Student: The target is a carboxypeptidase regulatory-like domain-containing protein from Burkholderiales.

Target sequence: MAVGLSRQGGRAWQVWLLACCLALPGCIPYPIYKQLQPQTRVRVVDPAGAPLAGASVTLVANTYPYGREHHRETLATGAAGEVVFSARREWRAETLFIHGAQVFVWRLCIAKPGYATHLTLPEGAADFDADATIALQPGATVPCPPRDEPF

Starting minibinder sequence: GILFEKELEKDGVTLPVTIYEDMSEEEINELYEKMVEFVEKRLSGEKRERAIEYIKQLVDYLIRKLKKPSDDKEKQAVIQIYIDYIQKLLQ

Predicted starting complex, target first:
Amino acid sequence: MAVGLSRQGGRAWQVWLLACCLALPGCIPYPIYKQLQPQTRVRVVDPAGAPLAGASVTLVANTYPYGREHHRETLATGAAGEVVFSARREWRAETLFIHGAQVFVWRLCIAKPGYATHLTLPEGAADFDADATIALQPGATVPCPPRDEPF
Amino acid sequence: GILFEKELEKDGVTLPVTIYEDMSEEEINELYEKMVEFVEKRLSGEKRERAIEYIKQLVDYLIRKLKKPSDDKEKQAVIQIYIDYIQKLLQ
């Protein structure tokens, strides 16, 4: 019985196939359950700490890389001076090795007649205060900017 | 390393905005002065006042957060928002 000689480089082929298999999943998009906004509780008070009803609270979500506004939601405070924005998540396609991943940044705009409009700084998931108490100061009320305008 | 780089532009004149991961407070204040000078020469009235306020907010963010350990993509997104707001006022 003659033993066939393996001249086709079985180990080199195996290494190349392994390298391709390890690289390919990183290039293929796959679903990720991504947070578009956290559940966010906002209590609006006057300078003395009393709750303010009828304040318009707008949550604005921007996304990177282009910094474009992804969505916004506006709620009005009731007698307790509170609003609660529901958490939003959705399935999105992302790749492991490509810069298709979106980063969300949030800010709040609070407006009430008789008070200066309050605008929070933009914050990502590491820093955004999803349980905030905002004191409005008396002053001129500027409307929150409409979509696609600077704050 | 460079964390963020973009140009502000008005009427064909540009100001490069380059932010390094390790910028000192002095370097951040130098950026502030350059951005304010650029805006003061090219905007007036309410647009000027709003652009300067965004520059102040950006500088405050950089002083507080640039050195903190956090996701560089989140820092880039926040910086991008301020730069885009300022650029829209310049247009």
């Amino acid at each position: 019985m003659a033993v066939g000689l393996s001249r086709q480089g079985g180990r080199a082929w195996q290494v190349w196939l392994l390298a391709c298999c390890l690289a390919l999943p990183g290039c293929i998009p796959y679903p990720i359950y991504k947070q578009l906004q956290p559940q966010t509780r906002v209590r609006v008070v006057d300078p003395a700490g009393a709750p303010l009803a009828g304040a318009s609270v707008t949550l604005v979500a921007n996304t990177y890389p282009y910094g474009r506004e992804h969505h916004r939601e506006t709620l009005a405070t009731g007698a307790a001076g509170e609003v609660v924005f529901s958490a939003r998540r959705e399935w999105r396609a992302e790749t492991l090795f490509i810069h298709g991943a979106q980063v969300f940044v949030w800010r709040l705009c609070i407006a009430k007649p008789g008070y200066a409009t309050h605008l929070t700084l933009p914050e990502g998931a590491a820093d955004f205060d999803a349980d905030a108490t905002i004191a409005l100061q008396p002053g001129a009320t500027v409307p929150c900017p409409p979509r696609d305008e600077p704050f | 390393g460079i964390l963020f780089e973009k140009e502000l532009e008005k009427d064909g004149v540009t100001l490069p905005v380059t932010i390094y991961e390790d910028m000192s407070e002095e370097e951040i204040n130098e950026l502030y002065e350059k951005m304010v000078e650029f805006v003061e020469k090219r905007l007036s009235g309410e647009k000027r006042e709003r652009a300067i306020e965004y520059i102040k907010q950006l500088v405050d963010y950089l002083i507080r957060k640039l050195k903190k350990p956090s996701d560089d993509k989140e820092k880039q997104a926040v910086i991008q928002i301020y730069i885009d707001y300022i650029q829209k006022l310049l247009q």

Tutor: Every structure and binding outcome here is a computational prediction, not an experimental measurement.

Student: Is predicted binding gained or reduced with Tyr85Lys in the binder's third helix?

Tutor: Reduced. Neither the starting design nor this candidate has a reliably modelled position on the target, so contacts cannot explain the drop.

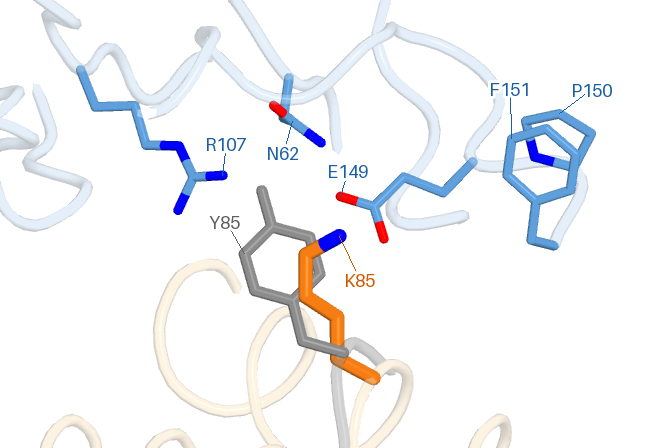
Tyr85Lys near target Arg107 and Pro150, with the old side chain gray, the new one orange and target residues blue. In every panel, a dashed line is a polar contact in that particular model; the text counts only contacts that most of the models share.

Student: Is modelled complex formation favoured or disfavoured by Thr18Val + Lys73Leu + Val78Lys?

Tutor: Disfavoured. Position 18 lies in the binder's second strand and the others in its third helix. Docking remains uncertain, and no single replacement can be blamed.

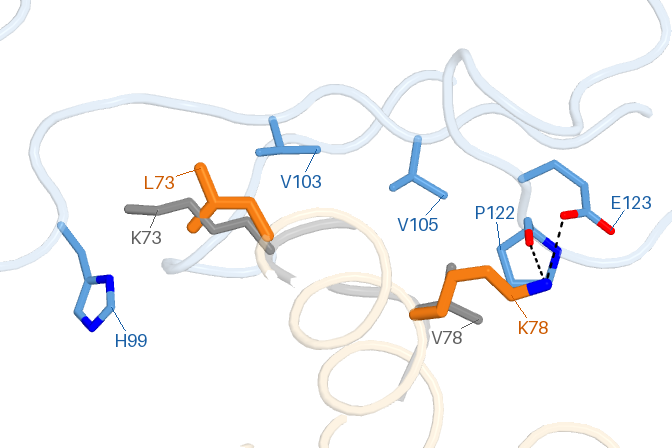
Lys73Leu and Val78Lys near target Val103, Val105 and Pro122.

Student: Is Tyr85Asp predicted to be favourable or unfavourable for binding?

Tutor: Favourable. A credible complex appears, with Asp85 forming a salt bridge to target Arg107, resting against Pro150 and hydrogen-bonding to the Phe151 backbone. A negative charge probably suits that arginine as neither tyrosine nor lysine could. This becomes the best design so far.

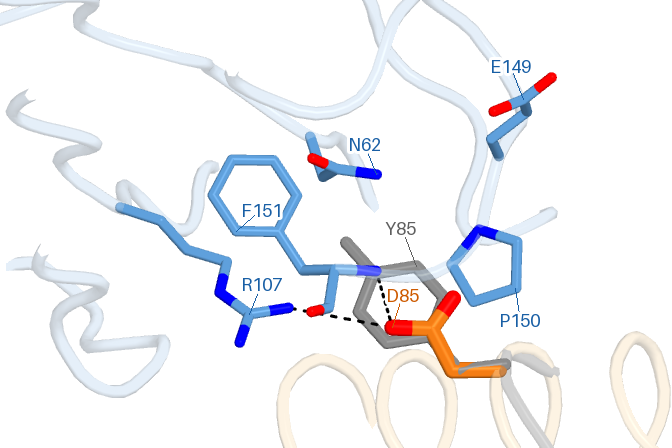
Tyr85Asp near target Arg107, Pro150 and Phe151.

Student: Does Arg50Ile + Lys73Asn + Gln80Ala lose or gain predicted affinity relative to that design?

Tutor: It loses affinity, and the docking becomes unreliable. Beforehand, second-helix Arg50 hydrogen-bonds to the target's Pro150 backbone, Lys73 lies against target Val103, and Gln80 grazes target Gly67. Isoleucine's side chain cannot make that bond and asparagine has less reach, but their effects are inseparable here.

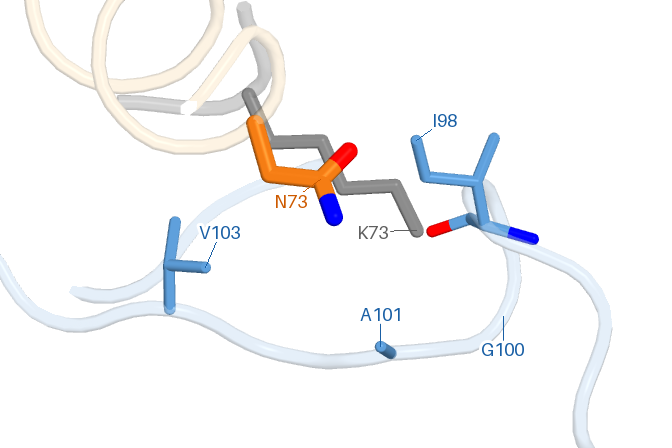
Lys73Asn near target Ala101 and Val103.

Student: Does Lys65Ser make this a better binder in the predictions?

Tutor: No, a worse one. Lys65, in the second helix, forms a salt bridge with target Asp127. With short, uncharged serine there is no dependable complex, suggesting that this charge pair helps position the binder.

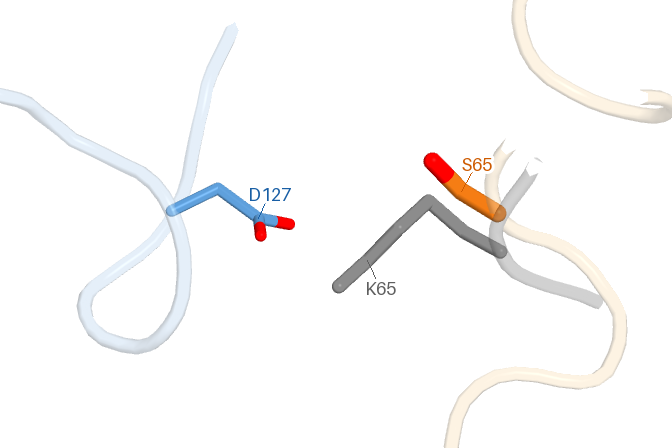
Lys65Ser near target Asp127.

Student: Should Ile81Val be considered a predicted gain-of-binding variant?

Tutor: Yes, and the gain is large. In the third helix, Ile81 touches target Asn62, Val105 and Pro122. Valine keeps these and adds Arg107, while binder Glu74 comes against target Ala126. The smaller hydrophobic side chain may let the helix settle more snugly. Val81 is carried forward.

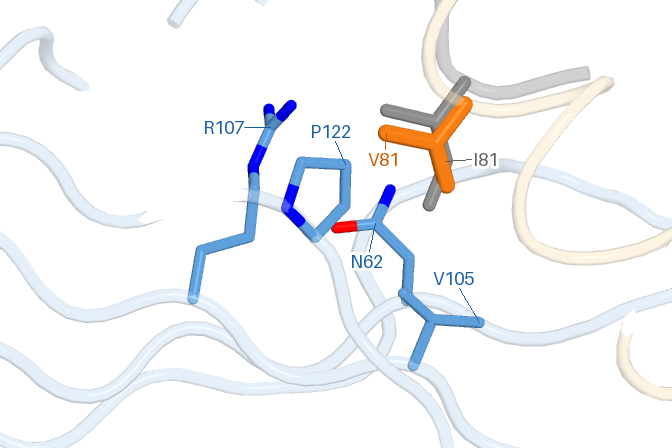
Ile81Val among target Asn62, Val105, Arg107 and Pro122.

Student: Is computed binding gained or reduced with Lys73Glu + Gln76Met + Asp85Lys?

Tutor: Greatly reduced, leaving no trustworthy docking. These third-helix residues previously meet target Val103, Tyr64 and Arg107, respectively. Lysine at 85 would put a positive charge beside the arginine, a plausible cause, though the other replacements may contribute.

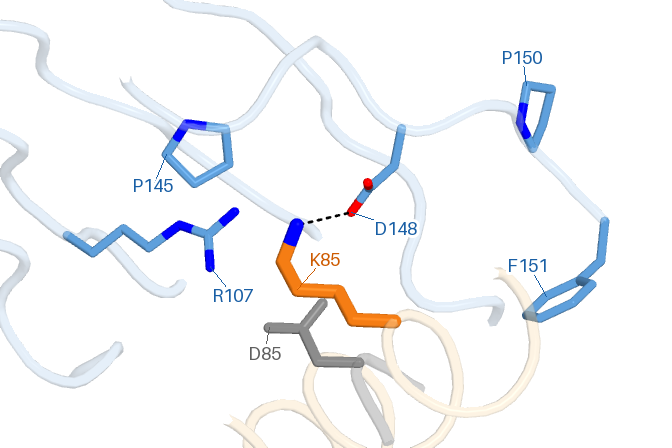
Asp85Lys near target Arg107 and Pro150.

Student: Is modelled complex formation favoured or disfavoured by Glu74Asn?

Tutor: Strongly disfavoured. Third-helix Glu74 nestles against a target loop at Gly124 and Ala126 and hydrogen-bonds to the Ala125 and Ala126 backbone, despite Asp127's like charge nearby. Asparagine only brushes target Val103, perhaps being too short to reach the loop.

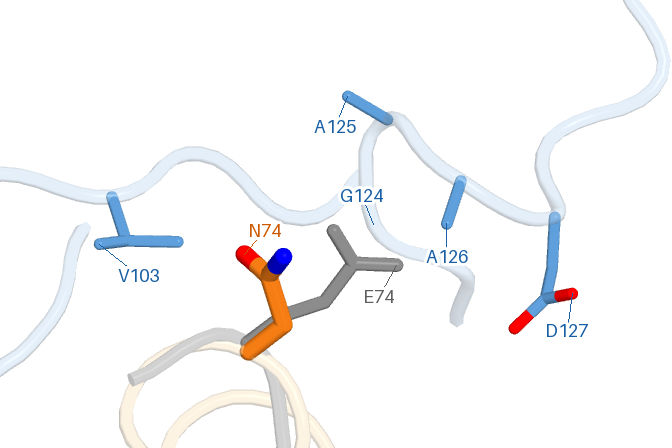
Glu74Asn near target Val103 and the Gly124 to Asp127 loop.

Student: Is Lys88Tyr expected to be favourable or unfavourable for binding?

Tutor: Neither; it looks neutral. Near the third helix's end, Lys88 touches target Pro150, and tyrosine also covers Glu149. Binder Tyr54 gains contact with Pro150 and Asp85 pairs with the target's Arg68, while Gln80 leaves Gly67. The added contacts bring no net benefit, so Lys88 stays.

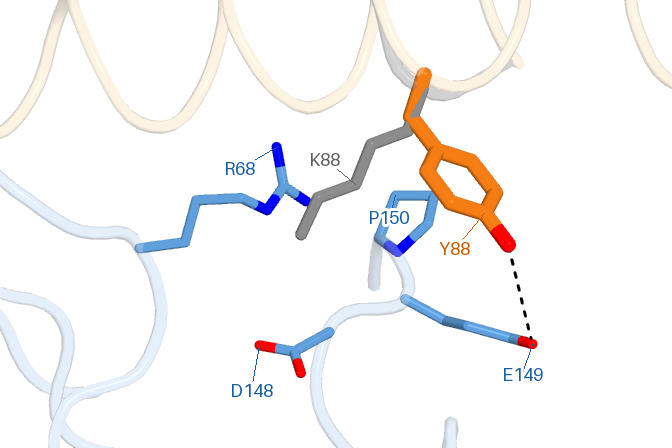
Lys88Tyr near target Glu149 and Pro150.

Student: Does Val39Ile + Tyr54Phe + Tyr61Gln lose or gain predicted affinity against the best design so far?

Tutor: It gains affinity, and all three are kept. First-helix position 39 makes no lasting target contact either way. In the second helix, Phe54 gives up tyrosine's hydrogen bond to the target's Phe151 backbone but lies against both Pro150 and Phe151, whose rings suit a nonpolar partner. Gln61 hydrogen-bonds to the Pro122 backbone, where tyrosine had no stable contact.

Elsewhere, binder Lys65 adds a salt bridge to Glu123 and Lys68 forms one with Asp127. Arg50 loses a bond to Phe151, and Glu74 no longer crowds Asp127. The credit belongs to the combination.

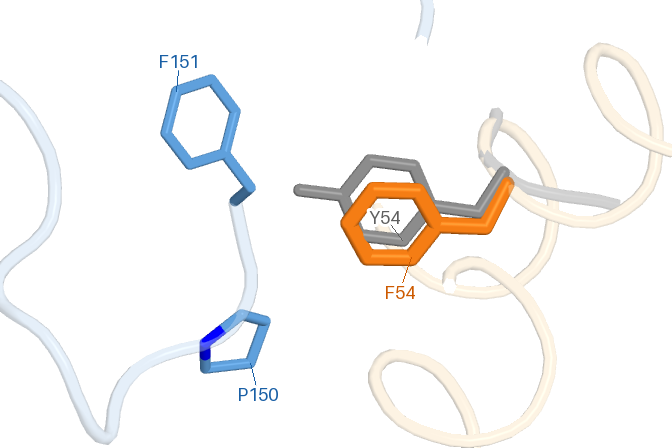
Tyr54Phe near target Pro150 and Phe151.

Student: Does Gln61Leu make it a better binder, as modelled?

Tutor: No, a much worse one. Leucine cannot replace glutamine's hydrogen bond to the target's Pro122 backbone and finds no stable contact. Binder Glu74 again approaches Asp127's like charge, and gains for Arg50 and Lys88 do not compensate. Position 61 appears to need a well-placed hydrogen-bond donor.

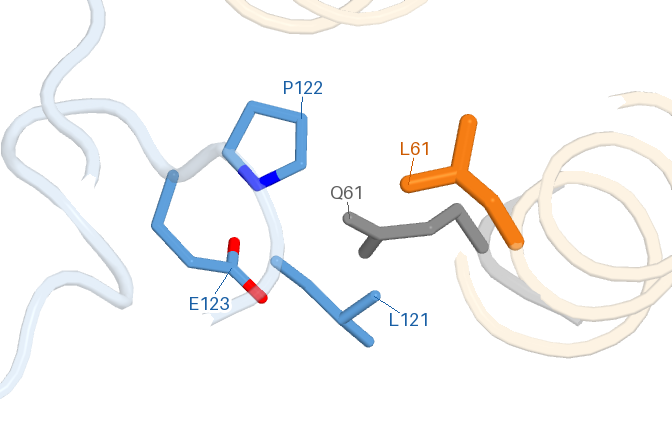
Gln61Leu near target Leu121, Pro122 and Glu123.

Student: Should Gln57Leu + Lys65Tyr + Glu74Val be considered a predicted gain-of-binding variant?

Tutor: No, it loses binding heavily. Second-helix position 57 still touches target Leu121, but Tyr65 forfeits the salt bridges to Glu123 and Asp127, and Val74 merely skims the target, without glutamate's backbone bonds. Smaller contacts shift too. The lost polar interactions probably matter, though their shares are unknown.

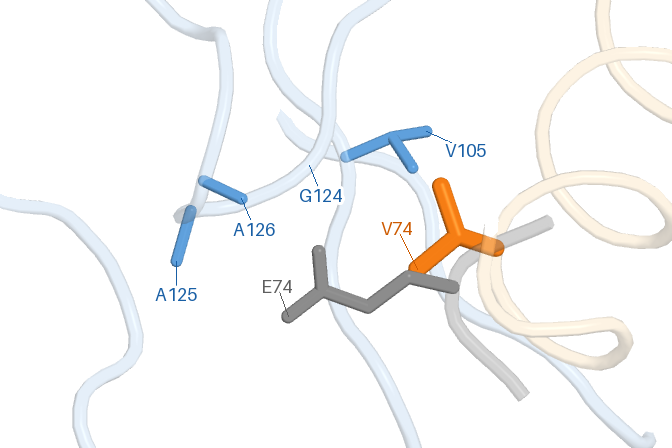
Glu74Val near target Val105, Gly124, Ala125 and Ala126.

Student: Is predicted binding gained or reduced with Lys65Glu?

Tutor: Sharply reduced. The salt bridges to target Glu123 and Asp127 give way to a negative charge beside Asp127, and binder Glu74 loses its bond to Ala125. Together with the serine result, this suggests that the acidic loop wants a positive partner here.

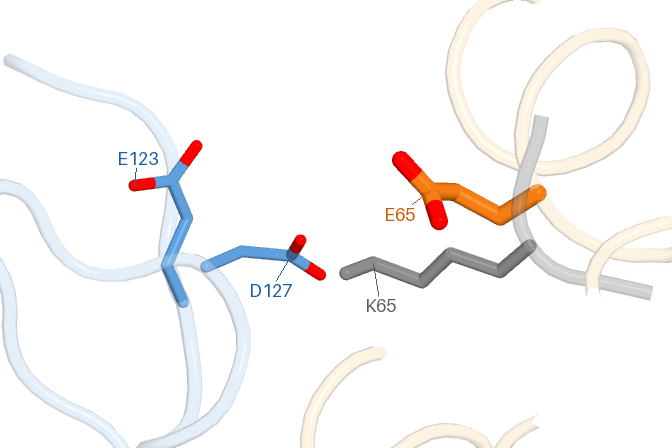
Lys65Glu near target Glu123 and Asp127.

Student: Is modelled complex formation favoured or disfavoured by Leu58Met + Lys68Arg + Lys88Leu?

Tutor: Favoured, making this the best design so far. Second-helix position 58 has no persistent target contact before or after. Arg68, in a binder loop, keeps lysine's salt bridge to target Asp127. Leu88 extends lysine's Pro150 contact to Glu149, but tyrosine does that without benefit, so the contacts leave the gain's source unclear.

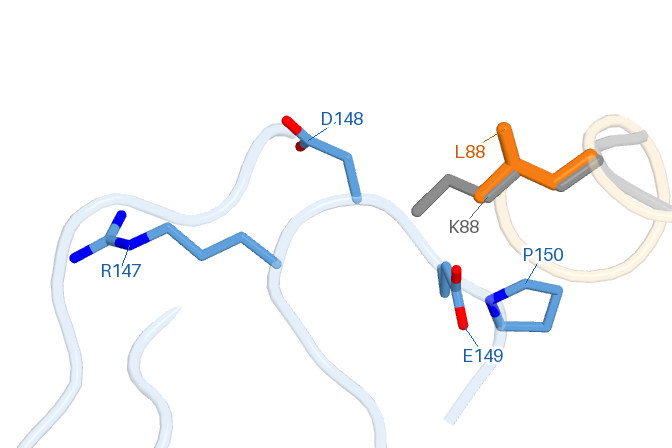
Lys88Leu near target Glu149 and Pro150.

Student: Is Glu74Gln predicted to be favourable or unfavourable for binding?

Tutor: Neither; it looks neutral, and Glu74 stays. Glutamine only lightly touches target Gly124, Ala125 and Ala126, without the backbone bonds, so contacts alone do not explain the tolerance. Length may matter more than charge, although the shorter asparagine appears in an earlier design, which limits the comparison.

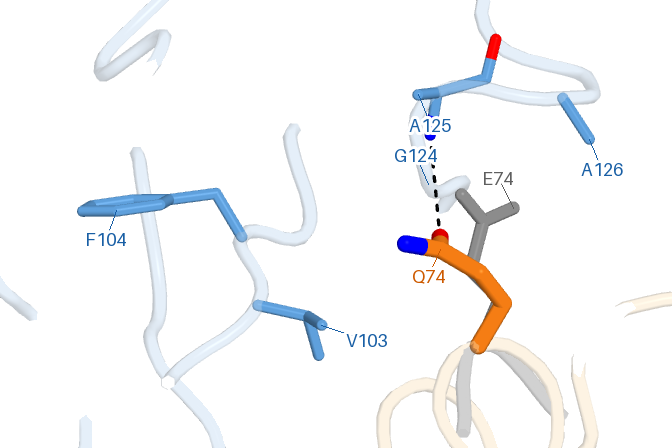
Glu74Gln near target Gly124, Ala125 and Ala126.

Student: Does Gln76Glu lose or gain computed affinity relative to the best design so far?

Tutor: Neither, so Gln76 remains. Both side chains lie against target Tyr64 and hydrogen-bond to it, probably because either can accept a bond from its hydroxyl. Binder Glu74 gains contact with Ala126, while Lys73 loses contact with Val103.

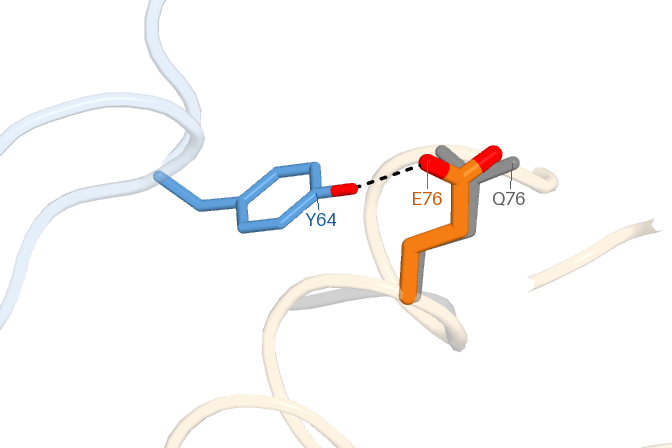
Gln76Glu near target Tyr64.

Student: Does Gln57Arg + Arg68Lys + Glu74Ala make it a better predicted binder?

Tutor: No, a far worse one. Arg57 gives up target Leu121 and only grazes Leu119 and Phe151. Lys68 retains the Asp127 salt bridge, while Ala74 loses hold of the target loop. New contacts from binder Gln61 to Leu121 and Glu123 do not compensate. Shortening residue 74 is again a suspect, though not isolated.

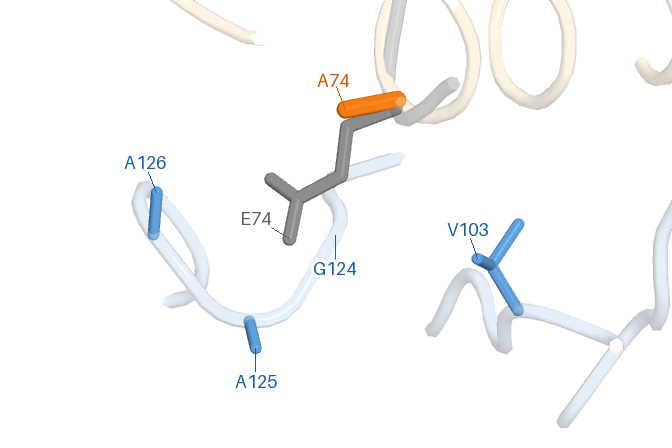
Glu74Ala near target Gly124, Ala125 and Ala126.

Student: Which design is best overall?

Tutor: The one carrying Val39Ile + Tyr54Phe + Leu58Met + Tyr61Gln + Lys68Arg + Ile81Val + Tyr85Asp + Lys88Leu. It is predicted to bind far better than the start, with a confidently modelled interface.

Its sequence: GILFEKELEKDGVTLPVTIYEDMSEEEINELYEKMVEFIEKRLSGEKRERAIEFIKQMVDQLIRKLKRPSDDKEKQAVIQVYIDDIQLLLQ

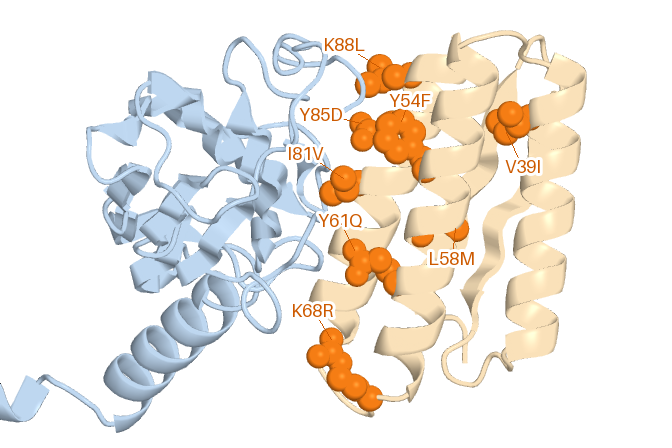
The final complex, with the target pale blue, the binder pale orange and side chains that differ from the start as orange spheres.

Student: What does this target want from a binder?

Tutor: The predictions favour matched charges around a snug hydrophobic centre, supplied mainly by the binder's second and third helices. Asp85 pairs with target Arg107, while positive residues at 64, 65 and 68 meet target Glu123 and Asp127. Between them, compact Val81 joins Ala77, Val78 and Tyr82 against the target's Val103, Val105 and Pro122.

They also favour a hydrogen-bonding glutamine at 61 for the target's Pro122 backbone, and glutamate or glutamine both at 74, beside the Gly124 to Ala126 loop, and at 76, beside Tyr64. Phe54, Leu88 and Leu89 cover target Pro150, though their individual value is unresolved.

The predictions argue against lysine or tyrosine at 85, losing the positive charge at 65, leucine at 61, the bulkier isoleucine at 81 and, probably, short side chains at 74.